# Designing a minibinder against a Cohnella hemerythrin-like protein

The target is a hemerythrin-like domain-containing protein from an unclassified Cohnella.

Target sequence: MIAVNEKTSQRWEKASLGDLIDYIVNVHHAYLYKALPEIDQYARTIESVHGSYQPELGEVRKLVSDVRRELELHLTREEKDMFPLIGKLEREPSYESLRQAERMIRALESDHQSCEETLARLRTVTNDYELPEWACPTYKLAYEKLQELETDLALHAALEDEVLFPRALGRQG

Starting binder sequence: MSDYRFIDLADTAALLGLSLEQAERVIDQLLPGHPASAFTIRVPRDDPDGFARFLRGFSSMGIDEDEIREAAREAREA

Predicted complex (target, then binder):
Amino acid sequence: MIAVNEKTSQRWEKASLGDLIDYIVNVHHAYLYKALPEIDQYARTIESVHGSYQPELGEVRKLVSDVRRELELHLTREEKDMFPLIGKLEREPSYESLRQAERMIRALESDHQSCEETLARLRTVTNDYELPEWACPTYKLAYEKLQELETDLALHAALEDEVLFPRALGRQG
Amino acid sequence: MSDYRFIDLADTAALLGLSLEQAERVIDQLLPGHPASAFTIRVPRDDPDGFARFLRGFSSMGIDEDEIREAAREAREA
């Protein structure tokens, strides 16, 4: 289980929403924008080389492609729509903008759940990322990077769902 | 977006004069719980001091340049 320690949690409690958004965009979103194309390529490569005798790799490639597409769309909606709306809500609060923010937040939280379910299915398909004894370096890297992605996304989504979004809505979660 | 470049953990190690393993220690110390191997930032491509500008973002989180330098020194000595 990934947990933010007490010192880090106190920092986010004291940070402005703008500072929190800047961190999410420049660190967590940056990771995803860089890592997702790389992981997608690793998954395609290992399927191309090993897929004829490791049939689960076709499903791995498909699930990786699905999560990449979902996350890239999700990031765009956050950066283009949700995060500016949080700024507007702070400056000019209104019932209309609050309702709009609530609707967008519910959709974005649903995206997080969907991505986590896809990553859970990847664990099932790979038998918890078990490597064959003969796994080539790219195979090992693909599974290593997928586990890294899972860890980063859990922290990233928790920061948004448990800290940013509740504070944006005026909730002290 | 297209005007950004990425600084990952290996880039951070090079910028701080550290081995990759030492840079991992720095990230573990400064951002406990954050997977160090996933550490990536994006900076404007046309900003030659992009890493320094990112460090100002850490200041909003209570991590400043002196804290980063101290963590790097400790990582070298470990």

All structures and binding effects described here are computed, not measured.

Variant 1. If S60K is tested, it is predicted to come out ahead of the starting design. Binder position 60, on the third helix, rests against target D19 both before and after the change. Lysine brings a positive charge to this acidic residue, which plausibly suits it better than a short, neutral serine. Elsewhere, binder R42 loses contact with target Y33. S60K is carried forward as the running best.

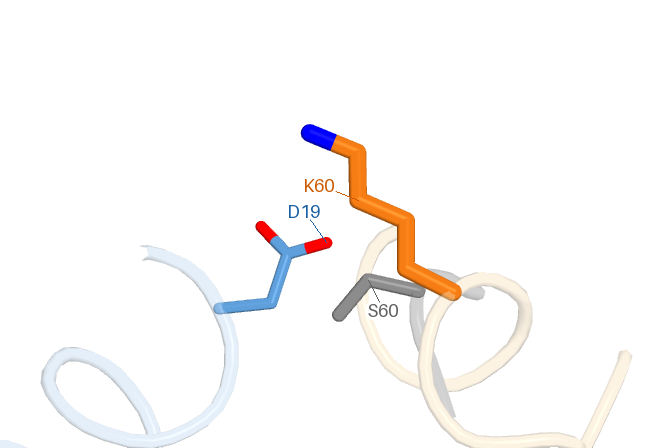
S60K beside target D19, with the old side chain in gray, the new one in orange and the target residue in blue. Dashes in these pictures mark polar contacts in a single prediction; the discussion ignores those that don't recur across predictions.

Variant 2. With A36P+R42A+G57I in place, the binder is expected to outbind the running best. On the third helix, I57 lies against target Y23 and V27, a greasy patch that glycine left uncovered. On the second strand, A42 gives up arginine's contact with target A30 and its salt bridge to E79, but keeps the backbone hydrogen bond to N26. Binder loop position 36 makes no lasting contact either way. Binder K60 and E67 gain salt bridges to target D22 and R11, while binder D8 and L30 lose their links to target K34 and R11. The new hydrophobic packing may explain the gain, though no change is tested alone. All three are kept.

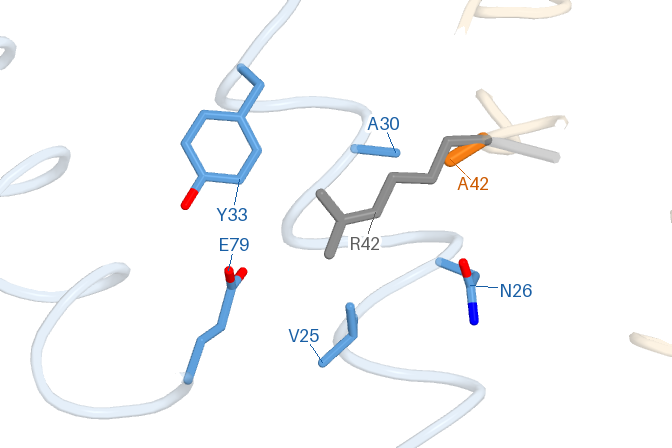
R42A with target V25, N26, A30, Y33 and E79.

Variant 3. Under F6L, interaction with the target is predicted to be strongly disfavoured relative to the running best. F6, on the binder's first strand, lies across target A30, Y33 and K34, whereas leucine no longer reaches Y33. Both are hydrophobic, but the broad ring probably covers this helical surface more fully. F6 stays.

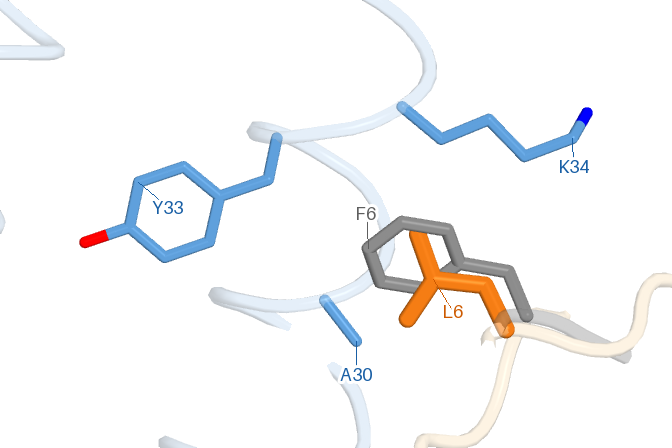
F6L with target A30, Y33 and K34.

Variant 4. The I41R+M61V+G62L variant is predicted to bind far worse than the running best. Beforehand, binder loop residue M61 nestles against target W12 and Y23 and makes a backbone hydrogen bond to R11. Its neighbour G62 only grazes R11, and binder I41, on the second strand, brushes target N26, V27 and A30. The variant cannot be placed reliably on the target, so its contacts are unknown. A stiffer loop or a new charge beside nonpolar residues could be responsible. None of the changes is kept.

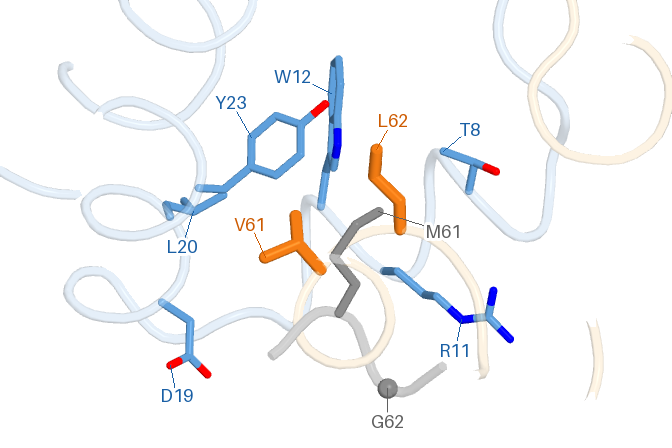
M61V+G62L with target T8, R11, W12, D19, L20 and Y23.

Variant 5. With M61Y, computed binding comes out far weaker than for the running best. Tyrosine still meets target W12 and Y23, but leans on R11 without the former backbone hydrogen bond. Binder E67 also loses its salt bridge to R11, and I57 leaves target V27, although binder D8 regains target K34. The large ring may fit here only by displacing its neighbours. The change is dropped.

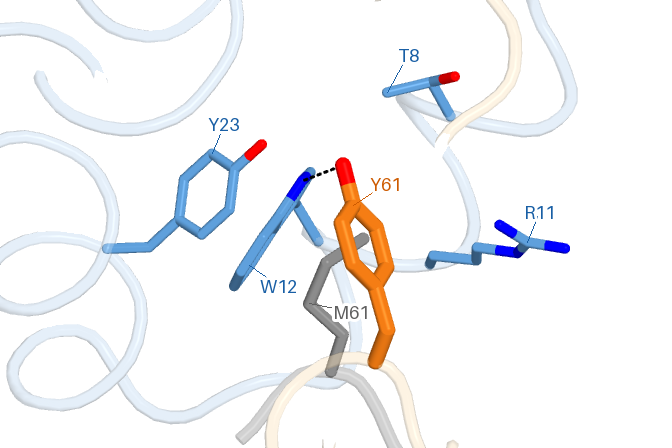
M61Y with target T8, R11, W12 and Y23.

Variant 6. For I41V+A42L, the predicted verdict is an impaired binder compared with the running best. The second strand looks much the same: V41 skims target N26, V27 and A30 as isoleucine did, and L42 retains the backbone bond to N26 without adding a contact. Binder I57 loses touch with target V27, which may contribute, but the local contacts do not explain the decline. Neither change is kept.

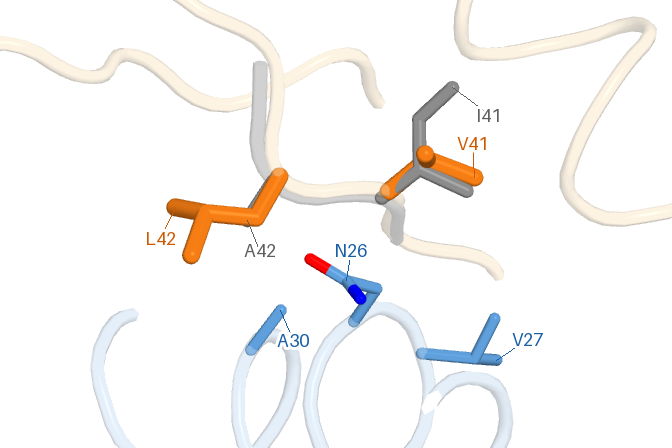
I41V+A42L with target N26, V27 and A30.

Variant 7. If S37G+M61P is tested, it is expected to finish ahead of the running best. P61 gives up the backbone hydrogen bond to target R11 but sits against R11, W12 and Y23, and binder K60 now reaches W12 and Y23 too. Proline's compact ring may steady the loop while leaving room for the lysine. In another binder loop, G37 loses serine's hydrogen bond to target E148, and A38 also leaves E148. Binder I57 parts from target V27. Both changes are carried forward, though this comparison cannot divide the credit.

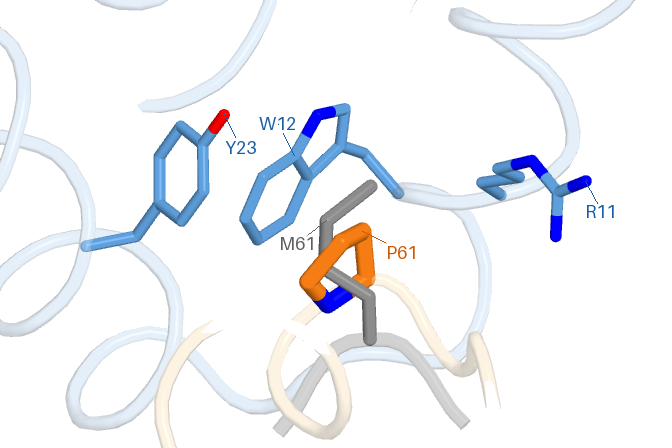
M61P with target R11, W12 and Y23.

Variant 8. With P61A+A72V in place, the modelled binder appears to underperform the running best by a wide margin. A61 holds on to target W12 but loses R11 and Y23, and binder K60 withdraws from W12 and Y23. Position 72, on the binder's fourth helix, has no consistent target contact in either form. Alanine is probably too small for the site at 61, although V72 could also disturb the fold. Both changes are discarded.

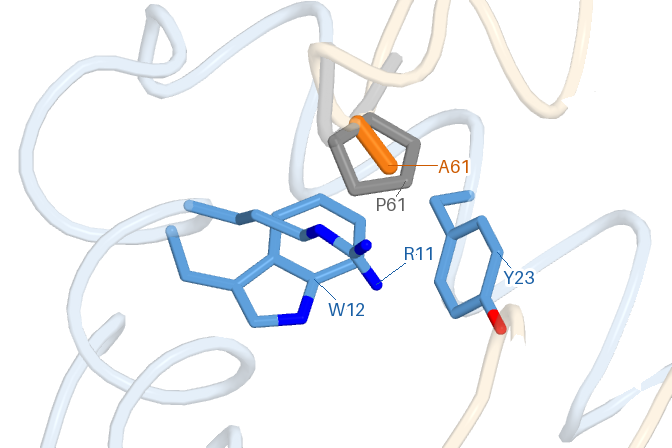
P61A with target R11, W12 and Y23.

Variant 9. Under L30K+R53Y+E67D, interaction is predicted to be much less favourable than for the running best. In that design, binder R53 on the third helix hydrogen-bonds to target N26, E67 on the fourth forms a salt bridge to target R11, and L30 on the second lies just within reach of R11. No dependable complex emerges for the variant. Lysine might repel R11, aspartate might fall short of it, and tyrosine might miss N26. The running best stands.

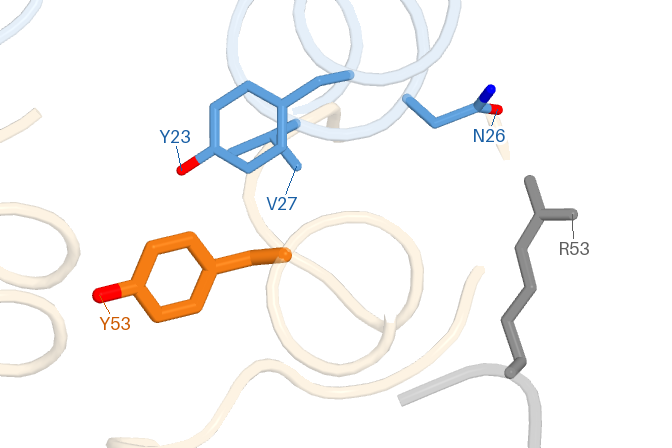
R53Y, with the variant laid onto the earlier design's pose, beside target Y23, N26 and V27.

Variant 10. The L31F+T40Q+I41R variant is computed to bind far worse than the running best. Before the changes, binder loop residue T40 fits against target A30 and Y31, while binder L31 grazes target Y23 and I41 grazes N26 and V27. The new arrangement is too uncertain to read. Larger side chains may crowd this closely fitting surface. I41R also appears in variant 4, but neither case isolates it. Nothing is carried forward.

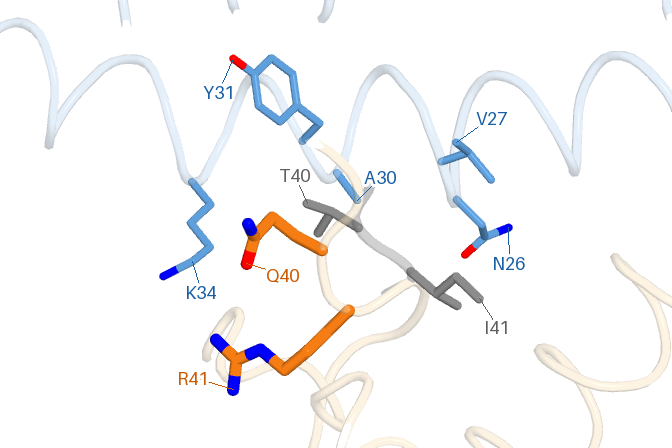
T40Q+I41R with target N26, V27, A30, Y31 and K34.

Variant 11. With Q29R+P32A+E67D, predicted binding comes out far weaker than for the running best. Binder Q29, on the second helix, has only glancing contact with target K7, as loop residue P32 does with target N5 and T8. Binder E67 pairs with target R11. The variant has no trustworthy placement, so repulsion from K7, a looser loop and a broken salt bridge remain guesses. All three changes are dropped.

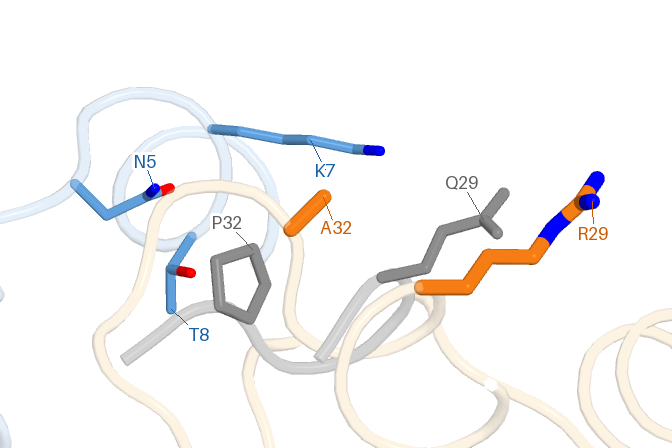
Q29R+P32A, with the variant laid onto the earlier design's pose, beside target N5, K7 and T8.

Variant 12. For F6L, now made on the current running best, the predicted verdict is a severely impaired binder. Here F6 touches target A30 and K34, and leucine keeps only K34. Farther away, binder P35 loses target D152 and P61 loses target R11. Variant 3 loses a different contact with the same outcome, suggesting that the ring's overall coverage matters more than any one partner. F6 is retained.

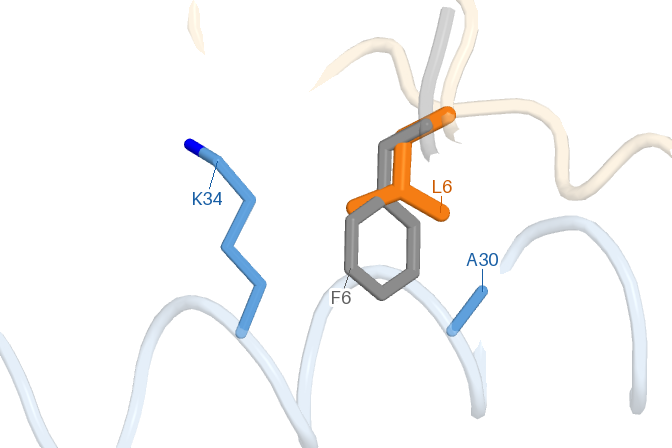
F6L with target A30 and K34.

Variant 13. If D8W+L30F+P61I is tested, it is predicted to fall far behind the running best. Tryptophan removes the charge that lets binder loop residue D8 pair with target K34. Isoleucine replaces the proline seated against target R11, W12 and Y23, and phenylalanine adds bulk where binder L30 just reaches R11. Crowding near R11 is plausible, but the complex is too uncertain to show new contacts. The changes are set aside.

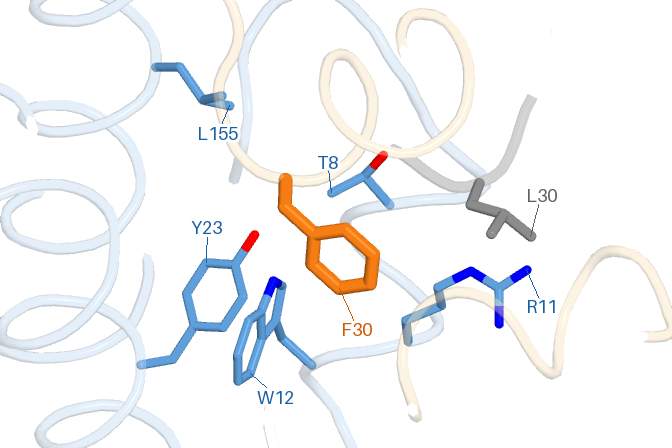
L30F, with the variant laid onto the earlier design's pose, beside target T8, R11, W12, Y23 and L155.

Variant 14. With F58M in place, the modelled binder appears to outbind the running best. Neither side chain at this third-helix position makes sustained contact with the target, yet binder L30 recovers its backbone hydrogen bond to target R11. The effect is presumably indirect, with flexible methionine letting the binder's helices settle differently. F58M is kept.

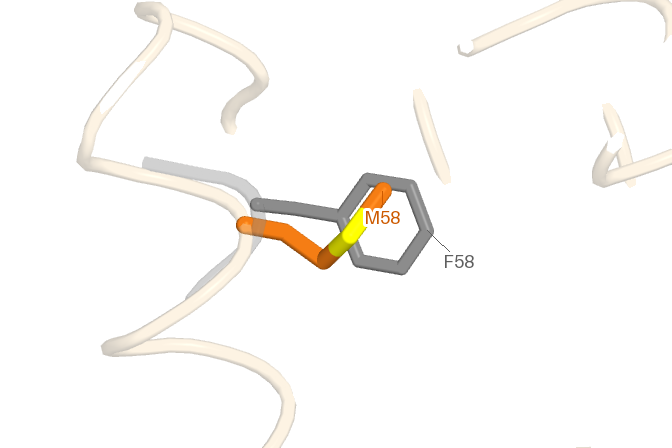
F58M, with no target residue close enough to be drawn.

Variant 15. Under G37S, predicted interaction with the target is about the same as for the running best. Glycine in this binder loop only skirts target K145 and E148, and serine restores the hydrogen bond to E148. That bond may do little more than replace bonds to water. The result suggests that M61P supplies the gain in variant 7. G37 stays.

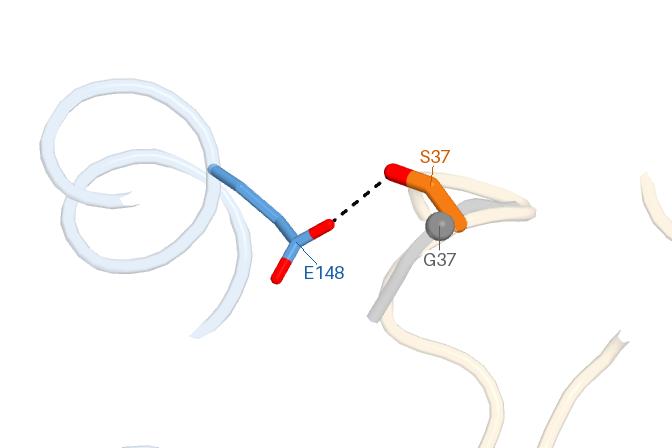
G37S with target E148.

The overall best is variant 14, which carries A36P+S37G+R42A+G57I+F58M+S60K+M61P. Its interface is modelled with confidence, and it is predicted to bind far better than the starting design.

Final binder sequence: MSDYRFIDLADTAALLGLSLEQAERVIDQLLPGHPPGAFTIAVPRDDPDGFARFLRIMSKPGIDEDEIREAAREAREA

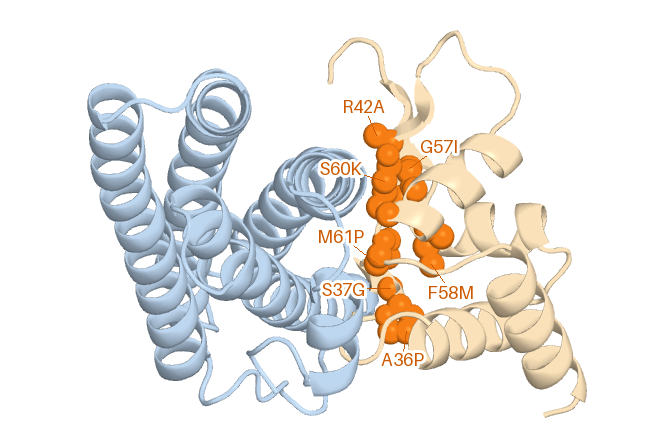
The whole final complex, with the target in pale blue, the binder in pale orange and side chains that differ from the start as orange spheres.

What does this target want from a binder? Around target R11, W12 and Y23, the predictions favour close, compact packing, with proline at binder position 61 and probably a hydrophobic residue such as isoleucine at 57. Lysine suits position 60, where its carbon chain can meet the aromatic rings and its charge can meet target D19 and D22. Methionine is preferred to phenylalanine at 58, away from direct contact. Against target A30 and K34, the predictions favour the aromatic ring of binder F6.

The rest of the modelled interface includes binder A42 and R53 bonding to target N26, L30 and E67 engaging target R11, and the binder loop from P32 to T40 lying along the target. Their separate contributions are untested. Alanine suffices at 42, where the backbone makes the bond, and 37 accepts glycine or serine.

The predictions argue most clearly against leucine at binder position 6 and tyrosine at 61. They also discourage alanine, valine or isoleucine at 61, arginine at 41, aspartate at 67 and added bulk at 40 or 42, though these warnings come only from combined changes.